A nanobody against a Paenibacillus FeS cluster biogenesis protein

The surface this nanobody covers takes in a short helix, the loops nearby and a stretch of strand, mixing greasy side chains with charged and polar ones. It belongs to an FeS cluster biogenesis domain-containing protein from Paenibacillus. All the structures and binding effects here are computed, and none is measured.

Target sequence: MKITFSPAAIERLTSELSGQSSRLKLLYDTEGCGCVMNGVPTLLRIEQPEEGDVKAVSSPYEIWYEKRYEVFFEDELKVDYRPGTPSFILRSDNQTYTTHLLLLK

Starting nanobody: QVQLQESGGGLVQPGGSLRLSCAASGSDFSDHAMGWYRQVPGKERELVATIFVNGNAKFADSARGRFTISRGNAKNTVYLQMNNLKPEDTAVYYCWSADRYYLGEPTWGQGTQVTVSS

Modelled complex:
Amino acid sequence: MKITFSPAAIERLTSELSGQSSRLKLLYDTEGCGCVMNGVPTLLRIEQPEEGDVKAVSSPYEIWYEKRYEVFFEDELKVDYRPGTPSFILRSDNQTYTTHLLLLK
Amino acid sequence: QVQLQESGGGLVQPGGSLRLSCAASGSDFSDHAMGWYRQVPGKERELVATIFVNGNAKFADSARGRFTISRGNAKNTVYLQMNNLKPEDTAVYYCWSADRYYLGEPTWGQGTQVTVSS
């Protein structure tokens, strides 16, 4: 899975990470009504990947994701950011996955 | 509002085939990703297959090469063709649908039982 970032997303995310080199994980949170599709994609700052995590092809940030959720996502994703909002956008050329992609510490 | 109804499950011998159907009602699903997940009691749900808005498909490693997913002519129906079934494919299979923005309420059905046994 390939993940790229728009210029606006890079500017905002680098500011949020305080310029530190960080590992990120695209998390698919399944808490809710017990349905897989109730999850909300989230970016999480991680220290180490866990068993079952796979490294995405990504730049400029190192991104990991859970292999079991690869089926939910297209092969090429983009993280975008609309200035003046509290969250990022996860999308592809074909569909938007969320407009509320949060960065968690 | 939106309802999904799964059908086509049943008892089948190892190596056999089943075709699951998911009928969606209440709105036009041409701009929805649709797919299947399965649940074995006591285990986490497993995403099995997705058909995206553009018609591309993805499969879990456990299903790749054996399962195919397609939409019906009206795009309100999704089929999961399961071939070369194995006992480990035994589960309740649920259809799911998400609009192209994934912003809202998940839509899911009651499920259909697939049992693969001698």

Numbering runs sequentially along each chain, without an antibody scheme, and mutations are always in the binder. Each mutant is built on and compared with the baseline, the best design so far.

How do Thr50Glu, Tyr101Ile and Tyr102Leu alter recognition of the target? Thr50, in CDR2, hydrogen bonds to the backbone of target Val71. In CDR3, Tyr101 rests on target Thr96, while Tyr102 lies against target Phe72 and Tyr97 and hydrogen bonds to Gln95.

Prediction: Recognition worsens sharply. No reliable pose emerges. A charged glutamate may fit poorly beside the target's valine, but any of the three could be responsible.

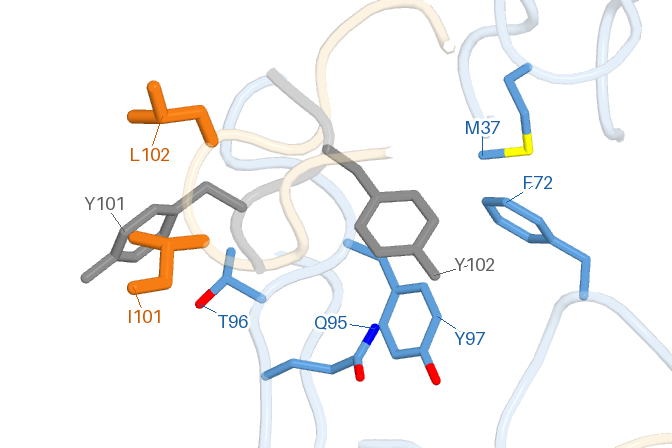
Tyr102Leu and Tyr101Ile overlaid on the baseline pose near target Phe72, Thr96 and Tyr97, with old side chains gray, new ones orange and target residues blue. The close-ups each come from a single predicted structure, whose polar contacts are dashed; some don't hold up in repeat predictions, and the text doesn't count them.

Is a mutant with Asn54Leu, Trp96Glu and Tyr101Glu predicted to bind better or worse? Asn54, in CDR2, meets target Asn94, Trp96 in CDR3 covers target Met37 and Phe72, and Tyr101 contacts target Thr96.

Prediction: Much worse than the baseline. The binder has no convincing placement. One plausible cause is the exchange of a broad ring for a carboxylate beside two hydrophobic side chains.

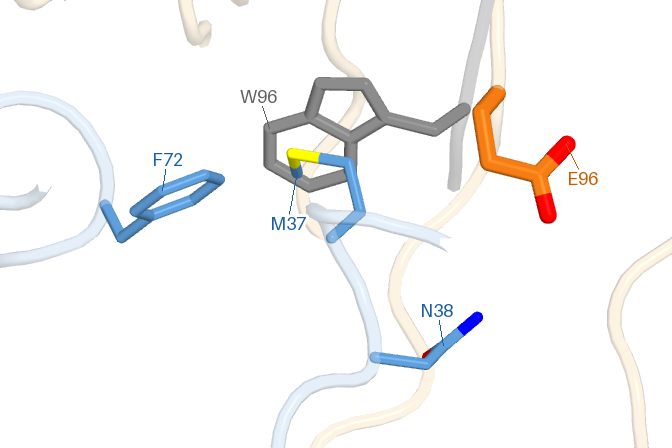
Trp96Glu near target Met37, Asn38 and Phe72.

Does computed binding rise after Phe59Arg, Arg100Gln and Tyr101Ile? Phe59, in CDR2, grazes target Val71. Arg100, in CDR3, leans on target Gln95 and pairs backbones with Thr96, which the binder's Tyr101 also touches.

Prediction: No, it falls steeply. The docking is uncertain. Glutamine could in principle keep the backbone hydrogen bond, so the old contacts offer no clear explanation.

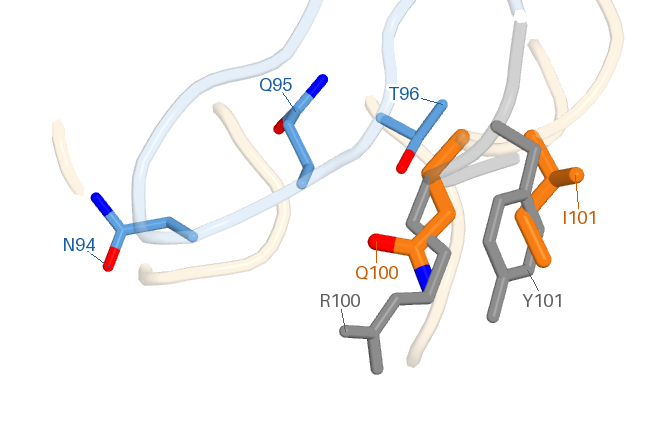
Arg100Gln and Tyr101Ile near target Asn94, Gln95 and Thr96.

What do Thr50Ile, Phe52Leu and Arg100Lys do to recognition? Phe52, in CDR2, lies across target Phe72, Phe73 and Glu74. Thr50 bonds to the backbone of target Val71, and Arg100 meets target Gln95 and Thr96.

Prediction: Recognition gets much worse. No dependable pose is found. Though fairly conservative, these swaps remove a hydroxyl, an aromatic ring and a guanidinium, any of which may matter.

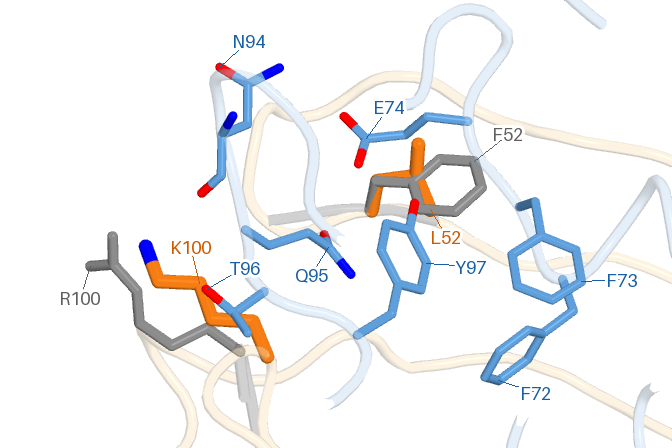
Phe52Leu and Arg100Lys overlaid on the baseline pose near target Phe72, Phe73, Glu74 and Gln95.

Would Phe59Arg, Trp96Ser and Leu103Ala be expected to make a better or worse binder? Phe59 only brushes target Val71, and Leu103, in CDR3, skims target Thr98 and Thr99. Trp96 presses on target Met37 and Phe72.

Prediction: Far worse than the baseline. The complex has no well-defined arrangement. Trp96 has the most contact to lose, which makes the small serine a suspect.

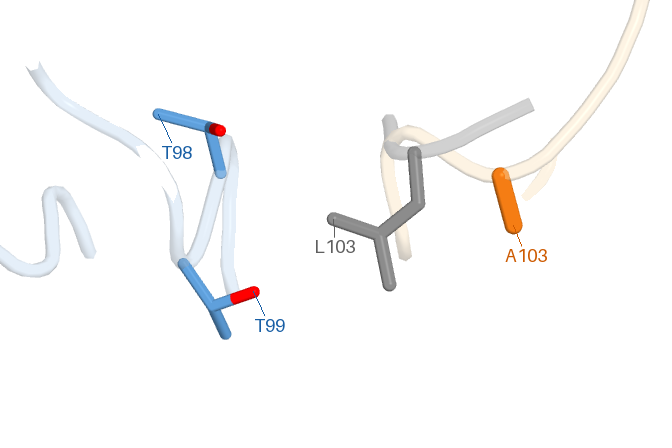
Leu103Ala near target Thr98 and Thr99.

Does predicted binding rise with Phe52Ala alone? The original ring spans target Phe72, Phe73 and Glu74, where the helix runs into a loop.

Prediction: No, it drops a long way. The binder loses any trustworthy pose, and this time one mutation accounts for it. A methyl group probably cannot fill the space that the ring occupies.

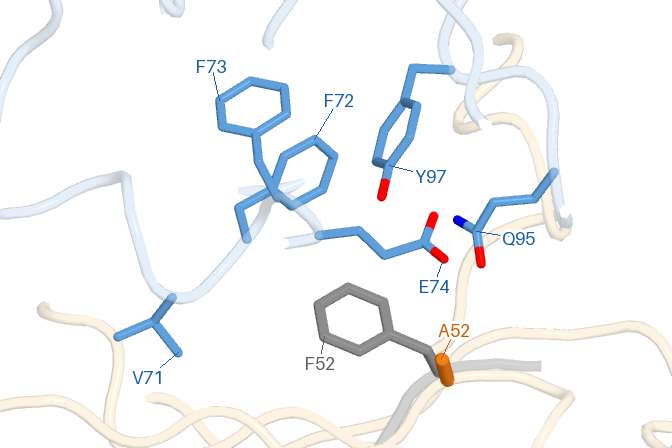
Phe52Ala overlaid on the baseline pose near target Phe72, Phe73 and Glu74.

How does recognition respond to Phe52Trp, Val53Leu and Lys58His, all in CDR2? Phe52 covers target Phe72 through Glu74, and Val53 touches target Gln95. Lys58 hydrogen bonds to the backbone of target Glu70 and Phe73 and forms a salt bridge with Asp75.

Prediction: Recognition worsens greatly. No clear pose results. Tryptophan may be too bulky, and histidine lacks lysine's reach and dependable charge, but their effects cannot be separated.

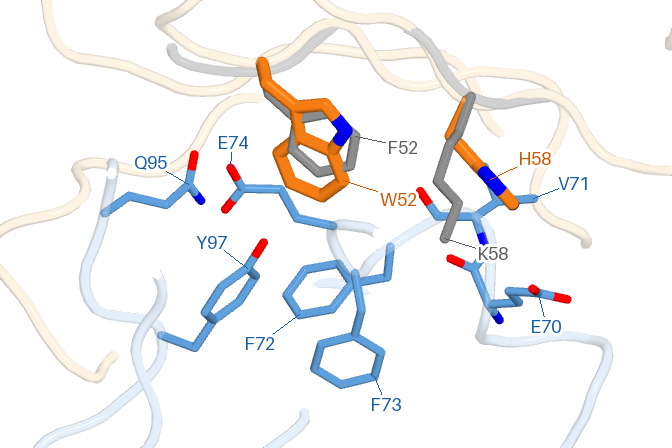
Phe52Trp and Lys58His overlaid on the baseline pose near target Glu70, Val71, Phe72 and Phe73.

Would the Phe52Lys, Arg100Asn and Tyr102Ile mutant be expected to bind better or worse? Phe52 and Tyr102 both contact target Phe72, while Arg100 and Tyr102 both reach target Gln95.

Prediction: Much worse than the baseline. Its position on the target is unresolved. Taking two rings away from target Phe72 may cost more than lysine could gain from nearby Glu74.

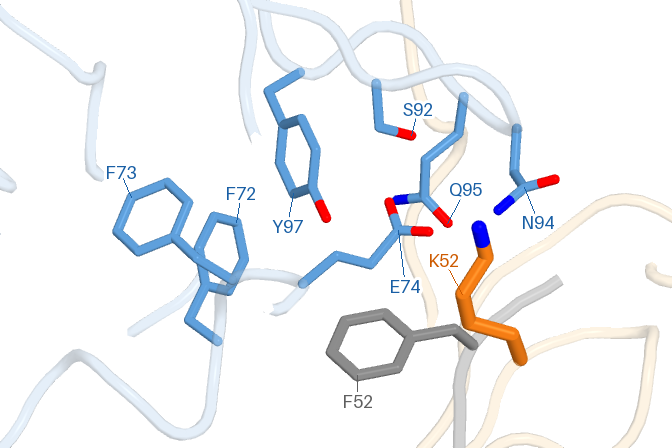
Phe52Lys overlaid on the baseline pose near target Phe72, Phe73 and Glu74.

Does modelled binding go up after Ala33Met, Thr50Gln and Tyr101Leu? Ala33, in CDR1, just reaches target Gln95. Thr50 sits against target Val71, and Tyr101 against target Thr96.

Prediction: No, it falls heavily. There is no reliable docking. Longer side chains at 33 and 50 might crowd the interface, though neither is tested alone.

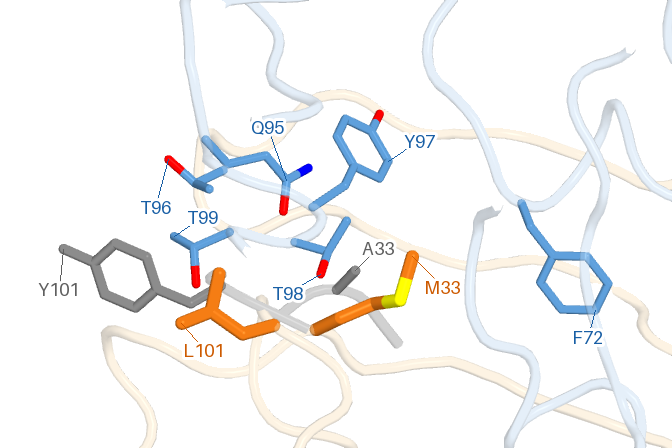
Tyr101Leu and Ala33Met near target Phe72, Gln95, Thr96 and Tyr97.

How do Arg100Val, Tyr101Gly and Leu103Phe change recognition? These CDR3 residues follow the target's strand, with Arg100 at Gln95 and Thr96, Tyr101 at Thr96, and Leu103 loosely at Thr98 and Thr99.

Prediction: Recognition worsens. The pose shifts, leaving Val100 and Phe103 without lasting contacts and Gly101 grazing target Asn38 and Val40. The binder's Lys58 also stops packing against target Glu70. CDR3 seems to have slipped from the strand.

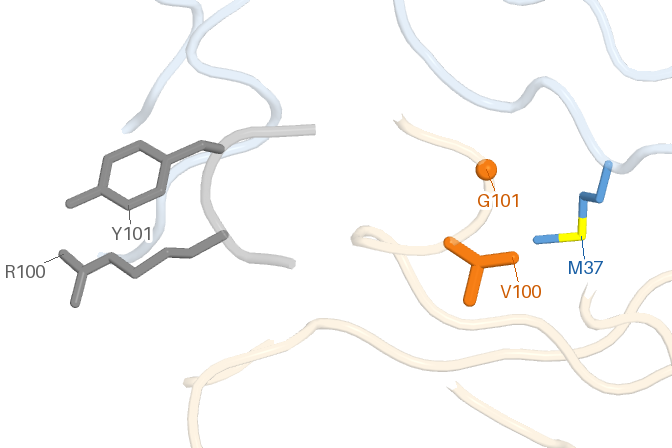
Tyr101Gly and Arg100Val near target Met37, with the old binder overlaid on the new pose.

Would Val53Ile, Tyr102Phe and Pro106Arg give better or worse predicted binding? Val53 rests on target Gln95. Tyr102 hydrogen bonds to that glutamine and lies against target Phe72 and Tyr97, while Pro106, in CDR3, touches target Met37.

Prediction: Better than the baseline, so all three are carried forward. Arg106 keeps the packing on target Met37 and adds a hydrogen bond to its backbone. Ile53 only brushes target Asn94 and Gln95, Phe102 skims target Thr96 through Thr98, and Tyr101 loosens from target Thr96. Arginine's new bond, which proline cannot donate, may explain the gain, but it is not isolated.

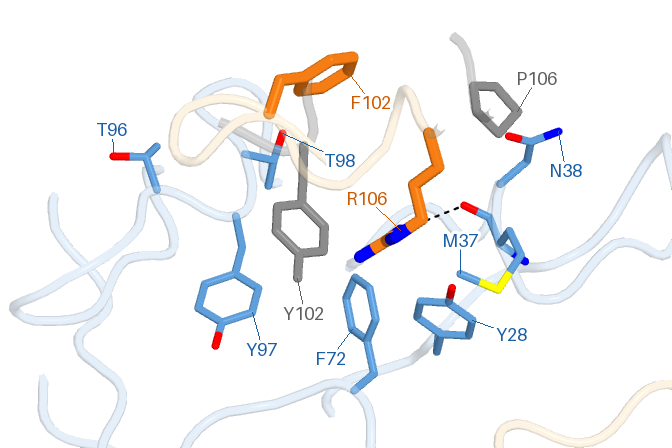
Tyr102Phe and Pro106Arg near target Tyr28, Met37, Phe72 and Tyr97.

Does computed binding rise after Phe52Arg, Arg100Leu and Leu103Met? Phe52 still spans target Phe72 through Glu74. Arg100 now bonds to the backbone of target Asn94 and Thr96, and Leu103 lightly touches target Tyr97.

Prediction: No, it falls sharply. No credible pose appears. As with lysine, a flexible charged chain at 52 is probably a poor substitute for the ring, and losing Arg100 may add to the cost.

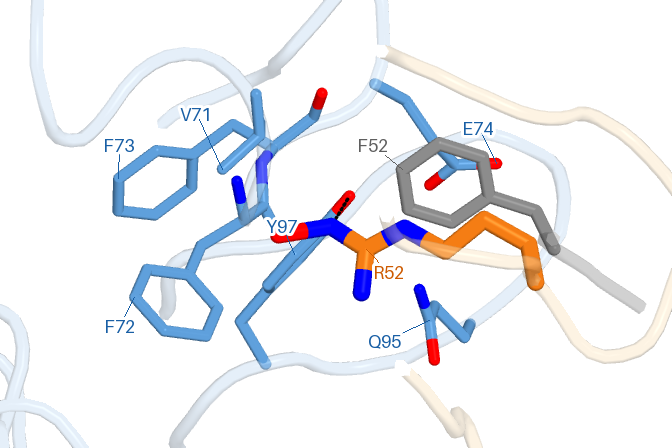
Phe52Arg near target Phe72, Phe73 and Glu74.

How does Lys58Tyr by itself alter recognition? The lysine runs past target Glu70 and Val71, bonds to the backbone of Glu70 and Phe73, and pairs with Asp75.

Prediction: Recognition becomes far worse. This single mutation leaves the pose undetermined. Backbone carbonyls and an aspartate suit a flexible, positively charged donor, a role that tyrosine, like histidine, probably cannot fill.

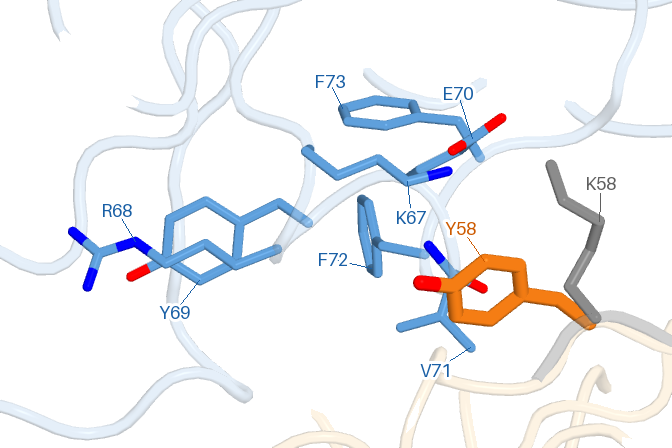
Lys58Tyr overlaid on the baseline pose near target Glu70, Val71 and Phe73.

Is the Thr50Leu, Trp96Tyr and Arg106Tyr mutant predicted to bind better or worse? Thr50 hydrogen bonds to the backbone of target Val71. Trp96 and Arg106 both lie against target Met37, with the arginine also bonding to its backbone.

Prediction: Far worse than the baseline. The binder cannot be placed with confidence. Leucine has no hydroxyl to offer, and the two tyrosines may fit poorly around the methionine.

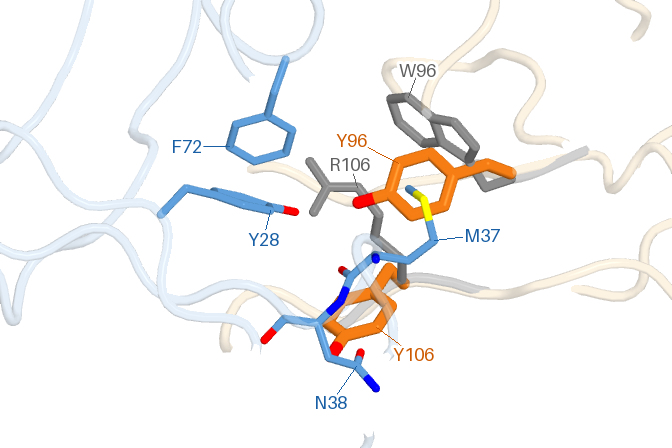
Arg106Tyr and Trp96Tyr overlaid on the baseline pose near target Tyr28, Met37 and Phe72.

Does modelled binding increase with Ala33Val, Phe52Gly and Arg100Ala? Ala33 grazes target Gln95, Phe52 covers target Phe72 through Glu74, and Arg100 bonds to target Asn94 and Thr96.

Prediction: No, it drops steeply. The docking is unreliable. Since alanine at 52 is enough to do this in the starting design, glycine there is a likely cause.

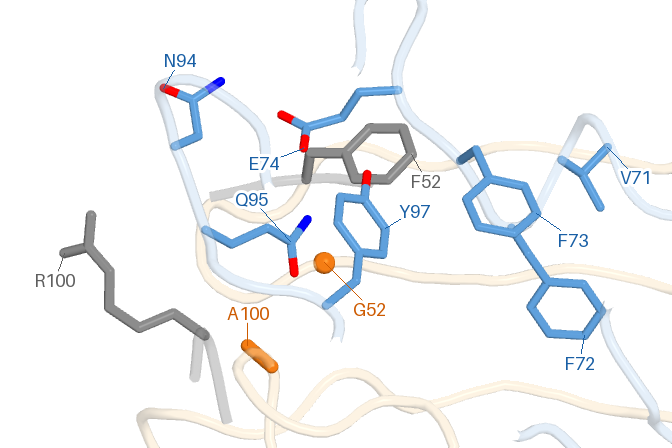
Phe52Gly and Arg100Ala near target Phe72, Phe73, Asn94 and Gln95.

What does Tyr101Asn alone do to recognition? In the current baseline, this tyrosine makes only glancing contact with target Thr96.

Prediction: Recognition improves, and Asn101 joins the baseline. Its contact with target Thr96 is just as light, but the binder's Lys58 now packs against target Asp75, and Leu103 against target Val40. The benefit seems indirect, perhaps because asparagine lets CDR3 settle differently.

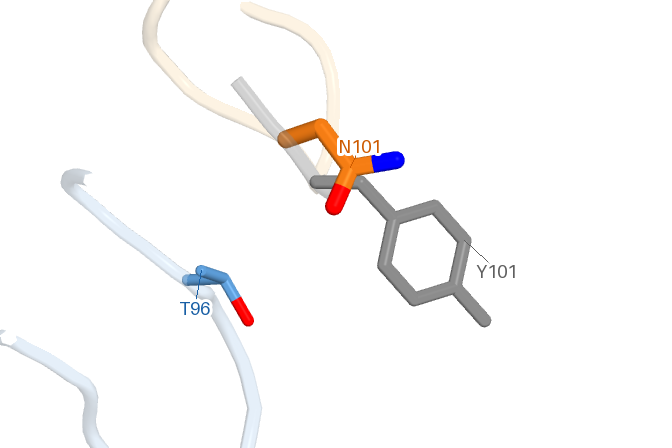
Tyr101Asn beside target Thr96.

Would Asp31Asn, Ala33Asp and Leu103Pro leave predicted binding better or worse? Asp31, in CDR1, has no persistent target contact. Ala33 brushes target Gln95, and Leu103 sits against target Val40 and Thr98.

Prediction: Worse than the baseline. Asn31 stays clear of the target, Asp33 hydrogen bonds to target Gln95, and Pro103 meets target Tyr97. Lys58 and Arg100 gain packing on target Glu70 and Gln95, respectively. However, Asp99 and Arg100 lose backbone hydrogen bonds to target Gln95 and Thr96, and Phe102 leaves target Tyr28. These losses in CDR3 may outweigh the gains.

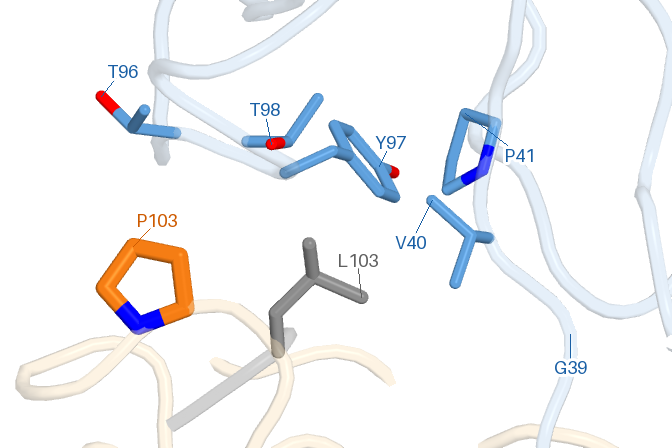
Leu103Pro near target Val40, Tyr97 and Thr98.

Does computed binding rise after Ala33Asp, Asp99Ser and Leu103Pro? Ala33 again starts just within reach of target Gln95, with Leu103 against target Val40 and Thr98. Asp99, in CDR3, makes a backbone hydrogen bond to that same glutamine.

Prediction: Yes, it rises, and all three mutations are kept. Asp33 hydrogen bonds to target Gln95, while Ser99 and Pro103 make no stable contact. Ile53 settles on target Gln95, Lys58 on Glu70, and Arg100 bonds to the backbone of target Phe72 while losing its backbone pairing with Thr96. The binder's Tyr37 and Phe102 lose packing on target Val36 and Gln95.

This differs from the previous mutant only in having Ser99 and keeping Asp31. Perhaps Asp33 works better without a second negative charge near target Gln95, though either difference could matter.

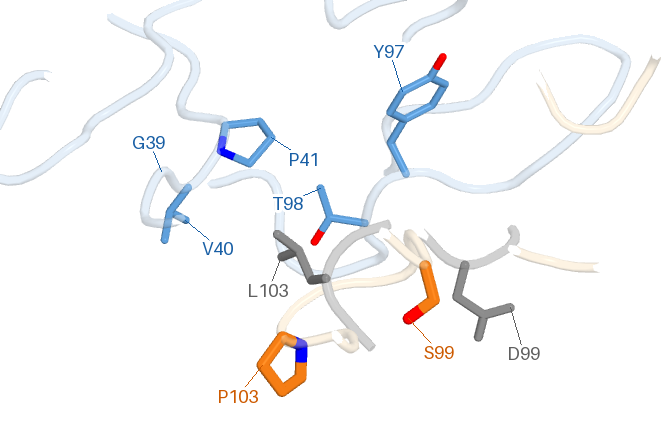
Leu103Pro and Asp99Ser near target Val40, Tyr97 and Thr98.

How do Asn54Thr, Phe102His and Thr107Asp affect recognition? Asn54 rests on target Asn94, Phe102 pairs backbones with target Tyr97, and Thr107, in CDR3, grazes target Met37.

Prediction: Recognition worsens, so the baseline stands. Thr54 still meets target Asn94, but His102 and Asp107 have no lasting contacts, and Asn101 loses its backbone bonds to target Thr96 and Tyr97. Tyr37 and Arg106 gain packing on target Val36 and Phe72, which apparently does not make up for CDR3 parting from the strand.

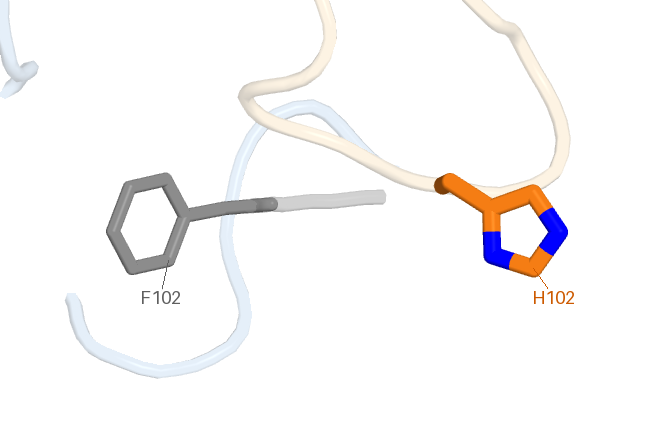
Phe102His, with the old binder overlaid on the new pose and no target residue close enough to draw.

The best design overall carries Ala33Asp, Val53Ile, Asp99Ser, Tyr101Asn, Tyr102Phe, Leu103Pro and Pro106Arg. It is predicted to bind far better than the starting nanobody, with a confidently modelled interface.

Final nanobody: QVQLQESGGGLVQPGGSLRLSCAASGSDFSDHDMGWYRQVPGKERELVATIFINGNAKFADSARGRFTISRGNAKNTVYLQMNNLKPEDTAVYYCWSASRNFPGERTWGQGTQVTVSS

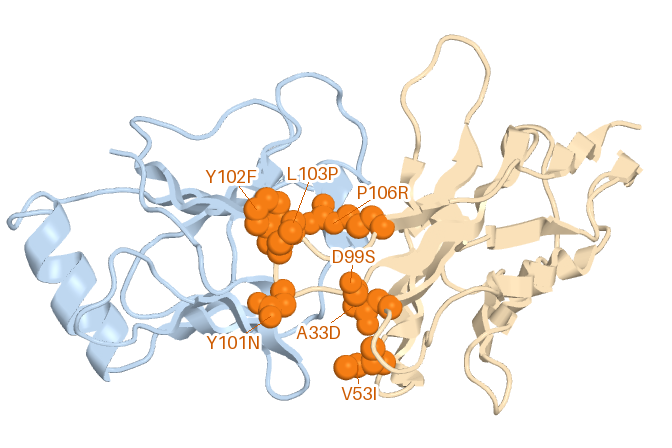
The final complex, with the target pale blue, the binder pale orange and side chains that differ from the start as orange spheres.

Around the target's helix, the predictions favor keeping phenylalanine at binder position 52, against target Phe72 through Glu74, and lysine at 58, among the backbone carbonyls and Asp75. These have the clearest evidence, since a single mutation at either causes a large predicted loss. The small, polar Thr50, the broad Trp96 and the long Arg100 also look worth keeping, although they only ever change alongside other residues. In the framework, the untested Leu47 covers target Val36, Tyr69, Val71 and Phe72, while Glu44 and Asp61 form salt bridges with target Arg68 and Lys67.

Along the target's strand, the predictions favor backbone pairing from Asn101 and Phe102 to target Thr96 and Tyr97, with asparagine preferred over tyrosine at 101. Asp33 offers target Gln95 a hydrogen bond partner, but is favored only in the mutant that also has Ser99. Beside target Met37, a long donor seems to suit position 106, where arginine ends up bonding to target Tyr28 and the backbone of Gly39.

The predictions argue against shrinking or charging position 52, putting a ring at 58, lengthening 50, and making changes that pull CDR3 away from the target's strand.